Engineer: What surface does this minibinder cover on its target, the DUF488 domain-containing protein?

The target sequence is: MTVVERRLWTIGFTKKSAEHFFNSLRDAGVKRLIDVRLNNISQLAGFAKRDDLRFFLKDLAGIEYSHLLDLAPLEGMLDAYKKKRISWAAYELQFLQLMRDRRIEEVLPRELFDASCLLCSEDTPHHCHRRLVAEYLQGHWKDFSVRHLR

The 66-residue starting binder is: SNIEEELDKFIKRFFKKLKKHKKEQGLSKERFNDYAFIFLRVIGKQYPKNIDLFVEIFKKYFKIFR

Predicted complex (target, then binder):
């Protein structure tokens, strides 16, 4: 009997050298980086800026790049959390409700997430919406495994 | 040799693309250099048997395109 399992990874770029970041994606076998950041242009430095990141993914690793705002927080909730006006717990509840309201598991094709990696800025997945997206999708798509690249 | 010709074409193509990217995005000289060295560190590791040749060709095109 053959078990078919789809693979979804997550990664953050903070506290990573470019070498570490791109090698982690390549060594894992990532085929597509799905950027779930609200902002991938302004206030960014170095290789993580959208057009520089797309350039390097293509030319260093042969990895496709997509930016999916459907998986990003709303500006207001992100700002409230970053300015400590709401706790992580409150943000998590609001973000998960946002994913349900957007019906991301129904409107996004599951095939897009096979061999794909969710990107946001944070070093670890603990307090990052990339983890919430990954867990939300895994809860709806039982044939996916999730791994957080460090 | 065949490997030398292949590396020369590959590295030259990268530098052509990086130069174009620099113009399109308005990269500083410092950023261009940083990105060239990211290429060296990431891709050079894939050619351990030919790393000296890789570095030699890299230096040639770095001088040409920077």
């Amino acid at each position: 009997m053959t078990v078919v399992e789809r693979r979804l990874w997550t990664i953050g770029f903070t506290k990573k050298s470019a070498e570490h970041f791109f090698n982690s994606l390549r060594d894992a076998g990532v085929k597509r980086l799905i950027d779930v950041r609200l902002n991938n242009i302004s206030q960014l430095a170095g290789f993580a800026k959208r057009d520089d990141l797309r350039f390097f993914l293509k030319d260093l690793a042969g990895i496709e790049y997509s930016h999916l705002l459907d998986l990003a927080p709303l500006e207001g909730m992100l700002d409230a959390y970053k300015k400590k006006r709401i706790s992580w717990a409150a943000y998590e509840l609001q973000f998960l409700q946002l994913m349900r309201d957007r019906r991301i598991e129904e409107v996004l094709p599951r095939e897009l997430f096979d061999a794909s990696c969710l990107l946001c800025s944070e070093d670890t997945p603990h307090h990052c919406h990339r983890r919430l997206v990954a867990e939300y999708l895994q809860g709806h798509w039982k044939d996916f495994s999730v791994r957080h690249l460090r | 040799s065949n490997i030398e010709e292949e590396l020369d074409k590959f590295i030259k193509r990268f530098f052509k693309k990086l130069k174009k990217h620099k113009k399109e995005q308005g990269l500083s000289k410092e950023r261009f250099n940083d990105y060239a060295f990211i290429f060296l560190r990431v891709i050079g590791k894939q050619y351990p048997k030919n790393i000296d040749l890789f570095v030699e060709i890299f230096k040639k095109y770095f001088k040409i395109f920077r």

Analyst: It covers a mostly helical patch where hydrophobic side chains lie among charged ones, many of them acidic. Binder helix 1 lies against target F55 and nearby D51, D52 and D59. Helix 2 reaches across target F56 and L60 to A18 and E19. Every structure and outcome here is a computed view of the interface, with no laboratory measurement behind it. Each mutant is compared with the baseline, the best design so far.

Engineer: What does R41Y do in binder helix 2?

Analyst: It makes a far poorer predicted binder. R41 only grazes target E19, yet with tyrosine there the binder cannot be placed with confidence. A positive charge may suit this acidic neighbor better than a bulky ring, though so light a contact hardly explains so large a drop.

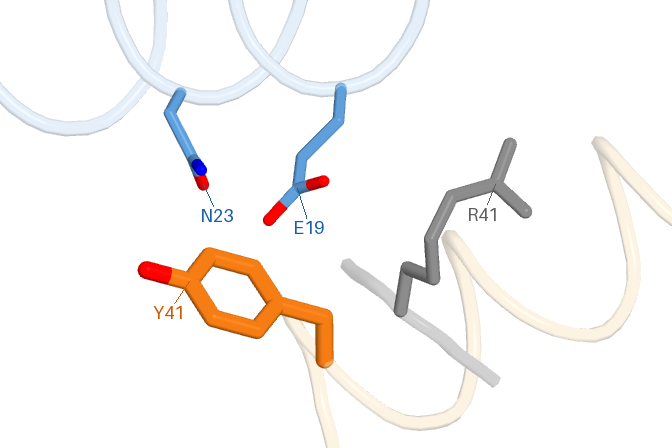
R41Y is shown with the old side chain in gray, the new one in orange, and target E19 and N23 in blue. Throughout, dashed lines are the polar contacts of just the one model drawn; the discussion ignores those that don't recur across predictions.

Engineer: And R41K, at the same position?

Analyst: Predicted binding is about the same, so the baseline keeps arginine. Lysine rests against target E19 and forms a salt bridge with it, but the closer contact brings no clear gain. Keeping a flexible, positive side chain may be enough here.

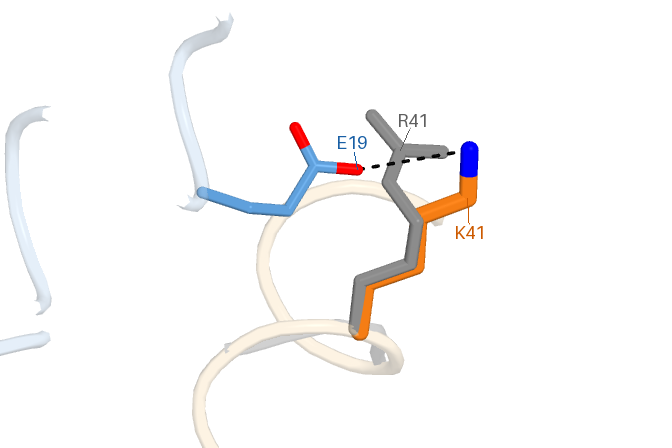
Binder mutation R41K is shown with target E19.

Engineer: How does K17I fare in helix 1?

Analyst: That mutant is a much poorer predicted binder. K17 lies against target F55 and makes a salt bridge with target D59, while the isoleucine version has no reliable placement. Lysine offers a hydrocarbon stem with a charged tip, and a short, branched, neutral side chain probably cannot serve both neighbors.

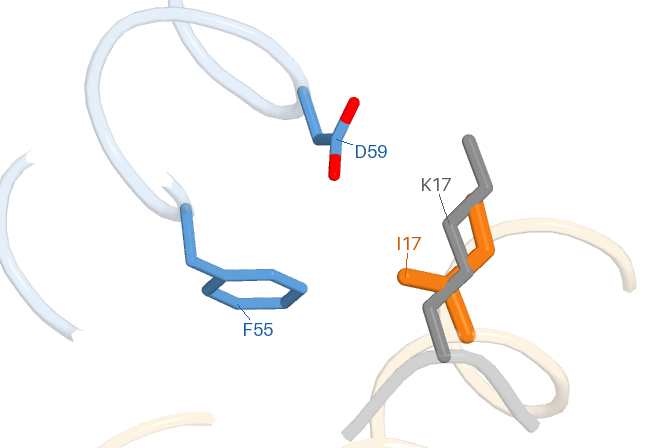
Binder mutation K17I is shown with target F55 and D59.

Engineer: What about L18S, one residue along?

Analyst: The predicted binder is far poorer. L18 sits against the ring of target F55, and with serine no convincing complex emerges. The small, polar side chain presumably cannot reproduce leucine's fit against that ring.

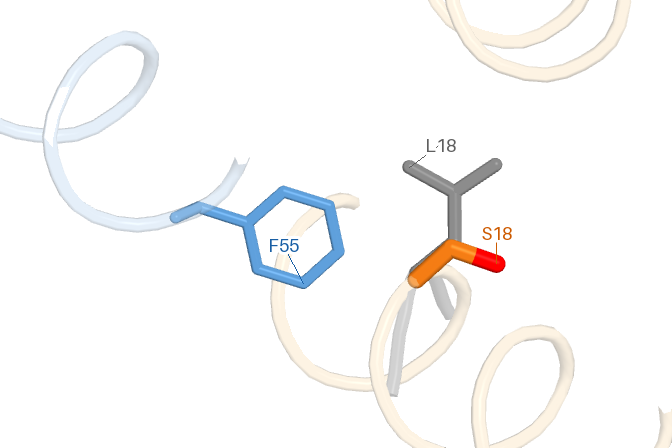
Binder mutation L18S appears beside target F55.

Engineer: What happens with H21D, further along helix 1?

Analyst: It also gives a far poorer predicted binder. H21 touches target D51, D52 and F55 and hydrogen bonds to D52, whereas the mutant's position on the target is uncertain. Aspartate would bring a negative charge up to those acids, so repulsion and the lost hydrogen bond are likely causes.

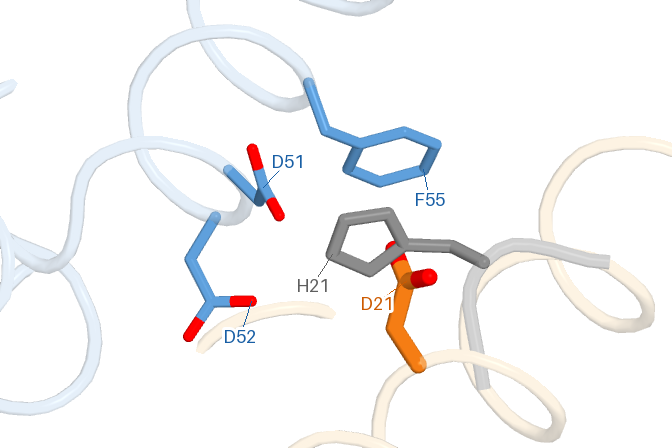
Binder mutation H21D is shown with target D51, D52 and F55.

Engineer: How about Q46D in helix 2?

Analyst: This is a far better predicted binder, and it becomes the baseline. Glutamine only brushes target R26 and L60, but aspartate forms a salt bridge with R26. Binder V42 also gains contact with that arginine, including a hydrogen bond from its own backbone. The new charge pair plausibly holds R26 where helix 2 can engage it more fully.

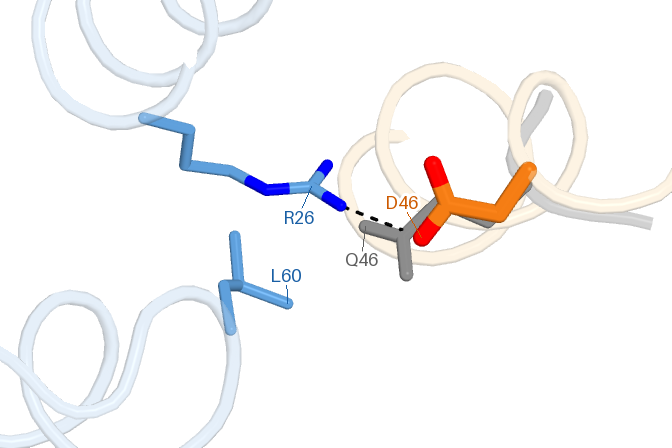
Binder mutation Q46D is shown with target R26 and L60.

Engineer: What does P48K do in the loop after helix 2?

Analyst: It leaves predicted binding essentially unchanged, and proline stays. Neither residue keeps a steady contact with the target, so the added charge seems to have no partner.

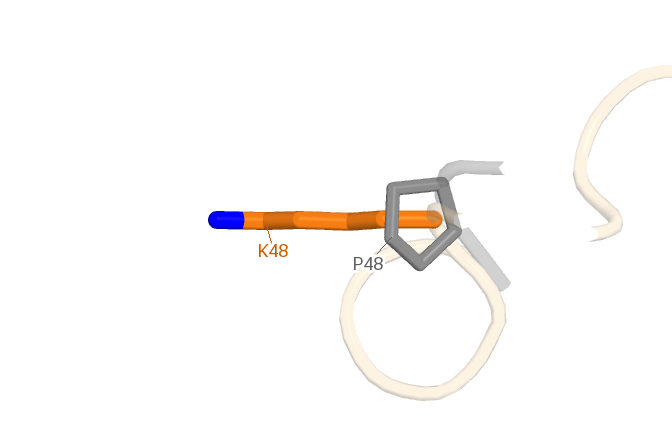
Binder mutation P48K is shown with no target residue close enough to draw.

Engineer: And K45R, back in helix 2?

Analyst: The result is a better predicted binder, so K45R joins Q46D in the baseline. Lysine pairs with target E19, while arginine lies against target N23 and forms a salt bridge with target D27. That puts it near the like charge of target R26, but its longer reach and broad charged tip apparently gain more than the repulsion costs.

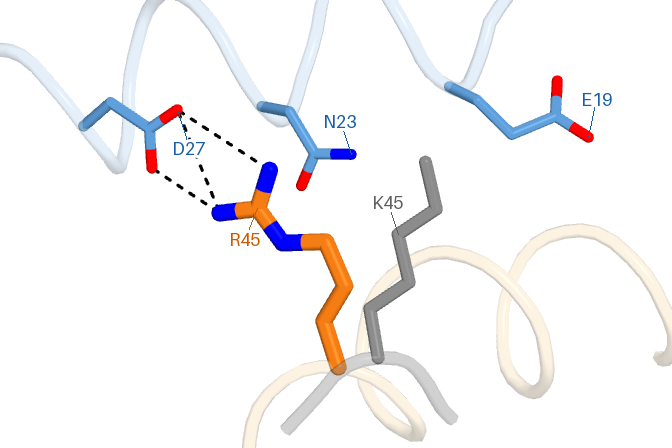
Binder mutation K45R is shown with target E19, N23 and D27.

Engineer: What comes of Y35L, earlier in that helix?

Analyst: A much poorer predicted binder. Leucine still touches target D52 and F56, but it has no hydroxyl to keep tyrosine's hydrogen bond to D52. Binder R31 picks up a salt bridge with D52 and a hydrogen bond to the backbone of target G46, without making up the loss. This suggests the site favors a ring and a hydrogen bond donor in one side chain.

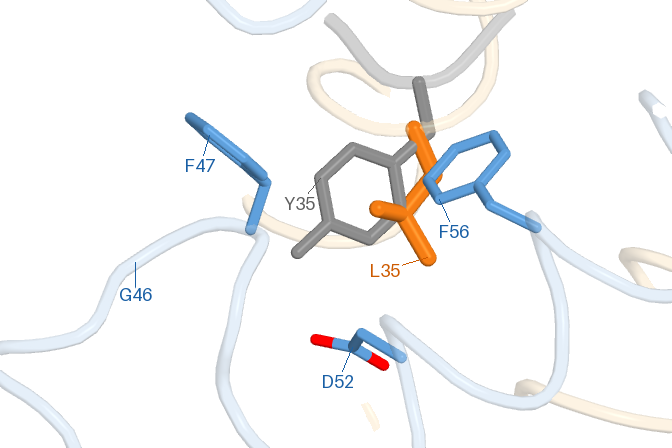
Binder mutation Y35L is shown with target G46, F47, D52 and F56.

Engineer: How does D46N compare with the baseline?

Analyst: It is predicted to be a far poorer binder. The salt bridge with target R26 dwindles to a glancing contact, and binder V42 no longer packs against that arginine. Asparagine is about the size of aspartate but neutral, like the original glutamine, which points to negative charge as the useful feature here.

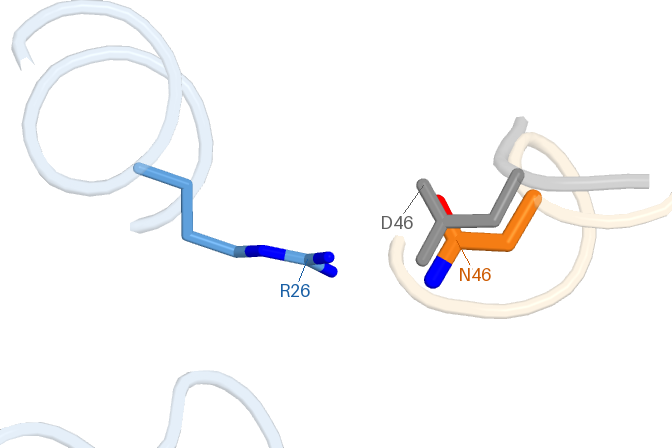
Binder mutation D46N appears beside target R26.

Engineer: What about V42A, also in helix 2?

Analyst: Alanine makes a better predicted binder and is carried forward with K45R and Q46D. Valine touches target E19, R26 and L60, with a backbone hydrogen bond to R26. Alanine gives up the packing against R26, keeps the rest, and adds a backbone hydrogen bond to target N23. Binder F39 loses contact with target L60, but the smaller side chain may let the helix backbone sit more favorably against the target's polar groups.

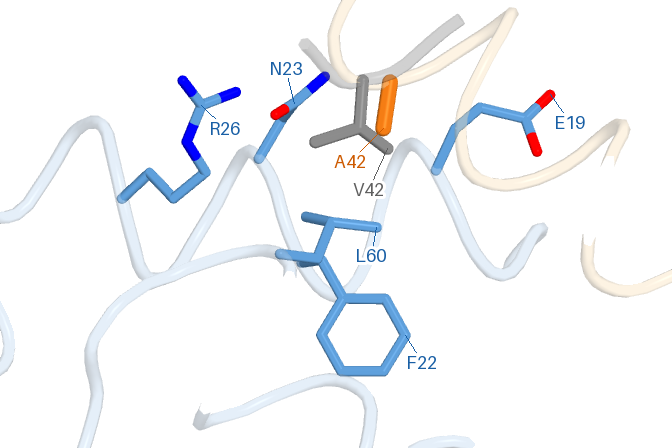
Binder mutation V42A is shown with target E19, F22, N23, R26 and L60.

Engineer: Returning to helix 1, what does L18N do?

Analyst: It yields a far poorer predicted binder. The binder shifts, and asparagine meets target D51 where leucine meets target F55. Binder K17 loses its salt bridge with target D59, and binder H21 leaves F55. Binder R13 now pairs with D59, and binder F14 reaches target D52 and F56, but these do not compensate. Leucine's fit may help keep helix 1 in register.

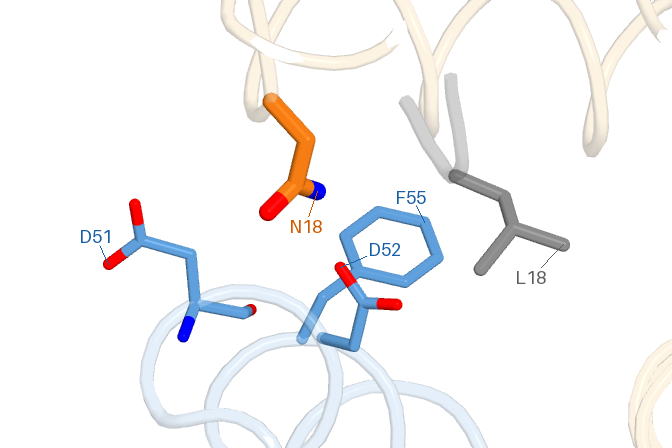
L18N is shown with target D51, D52 and F55, with the old binder laid onto the new pose.

Engineer: And R45L in helix 2?

Analyst: As a predicted binder, it is much poorer. Arginine's contact with target N23 and salt bridge with target D27 give way to a complex with no dependable arrangement. Lysine and arginine each find an acidic partner from this position, so leucine probably lacks the charge and reach that this polar patch favors.

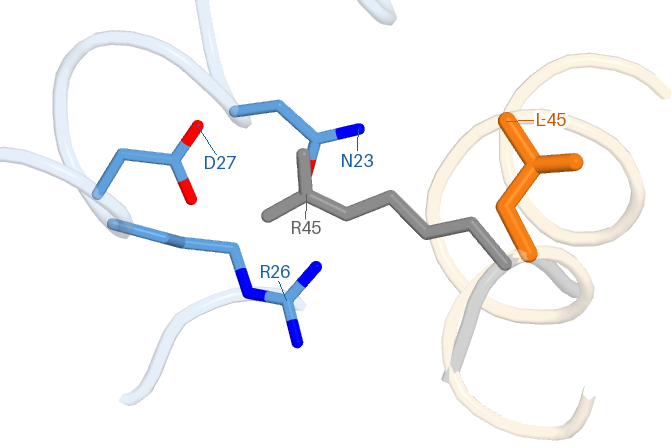
R45L is shown with target N23, R26 and D27, with the mutant laid onto the earlier design's pose.

Engineer: How does P48Q turn out in the loop?

Analyst: Predicted binding stays about level, and the baseline is unchanged. Like proline and lysine, glutamine makes no lasting target contact, which fits a position outside the interface.

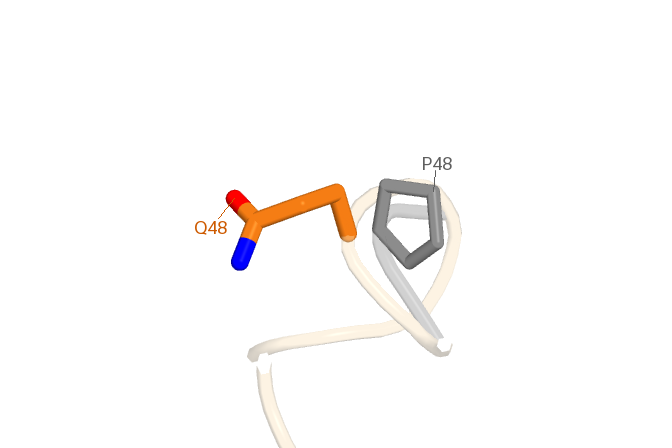
Binder mutation P48Q is shown with no target residue near enough to include.

Engineer: What is the effect of I38R in helix 2?

Analyst: The mutant is a far poorer predicted binder. I38 nestles against target A18 and F56, and with arginine the prediction settles on no trustworthy pose. A long, charged side chain is probably hard to accommodate on that nonpolar surface.

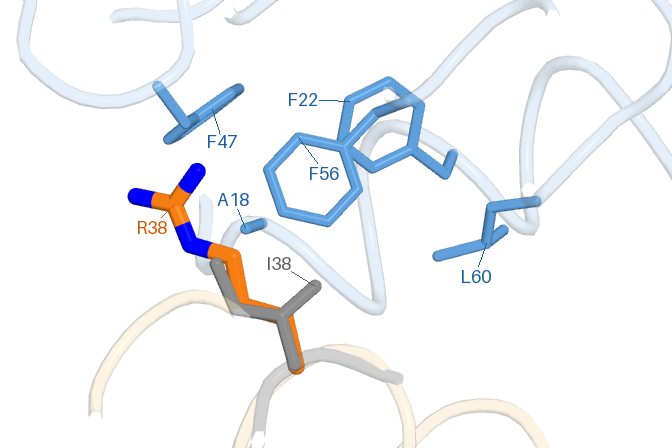
I38R is shown with target A18, F22, F47, F56 and L60, with the mutant laid onto the earlier design's pose.

Engineer: What about L18I in helix 1?

Analyst: It is a far poorer predicted binder too. Leucine contacts target F55, but the isoleucine mutant has no well-defined place on the target. The two are alike in size and hydrophobicity, so shape is the likely issue: isoleucine branches closer to the backbone.

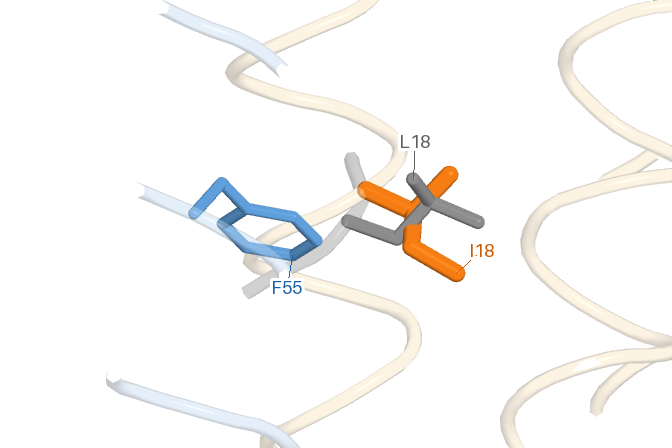
Binder mutation L18I is shown with target F55.

Engineer: And L18F?

Analyst: Phenylalanine gives a much poorer predicted binder, so leucine stays. The ring keeps contact with target F55, and binder I38 gains contact with target F22, while binder K17 stops packing against target D59. The extra bulk may disturb how helix 1 sits, but these modest changes do not fully explain the drop.

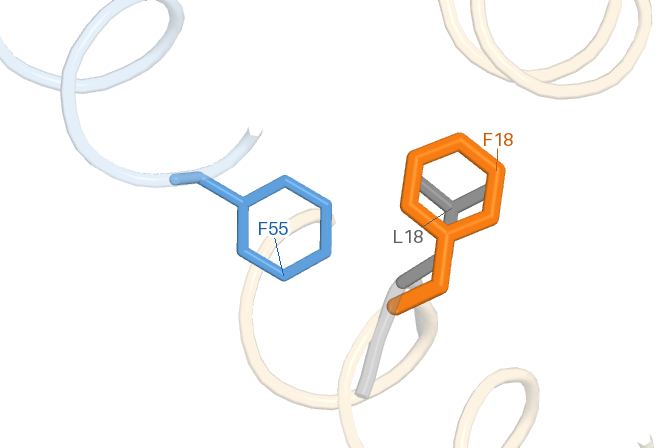
Binder mutation L18F appears beside target F55.

Engineer: Which design is best overall?

Analyst: The one carrying V42A, K45R and Q46D. It is a far better predicted binder than the start, and its interface is modelled with confidence.

Its sequence is: SNIEEELDKFIKRFFKKLKKHKKEQGLSKERFNDYAFIFLRAIGRDYPKNIDLFVEIFKKYFKIFR

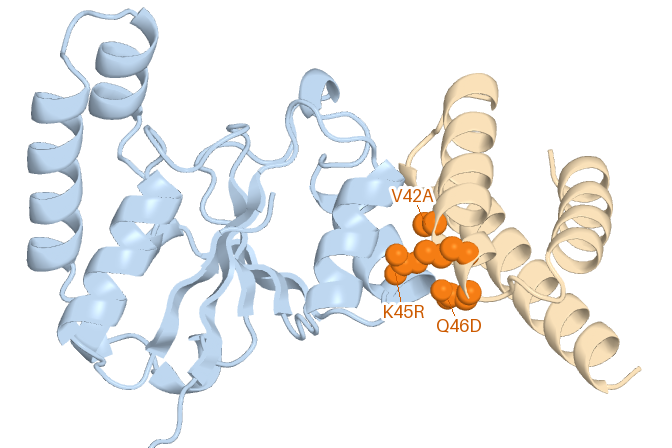
The whole final complex is shown with the target in pale blue, the binder in pale orange, and the side chains changed by V42A, K45R and Q46D as orange spheres.

Engineer: So what does this target want from a binder?

Analyst: The predictions favor a closely fitted hydrophobic center with matched charges around it. On binder helix 1, F14, L18 and H21 gather around target F55, with leucine preferred at 18 over every alternative tried. Binder H21 also hydrogen bonds to target D52, and binder K17 supplies a long, positive side chain for target D59.

On helix 2, they favor tyrosine at 35, with its ring against target F47 and F56 and a hydrogen bond to target D52, and nonpolar isoleucine at 38 against target A18 and F56. A small residue at 42 suits the spot where the binder's backbone meets target N23 and R26. The preferred charges follow their partners: arginine or lysine at 41 for target E19, arginine at 45 for target D27, and aspartate at 46 for target R26. Loop position 48 tolerates both substitutions tried.

The predictions argue against neutral replacements at binder positions 17, 41, 45 and 46, an acid at 21, a bulky charge at 38, and trading tyrosine for leucine at 35. At 18, they disfavor both polar residues and hydrophobic ones of a different shape.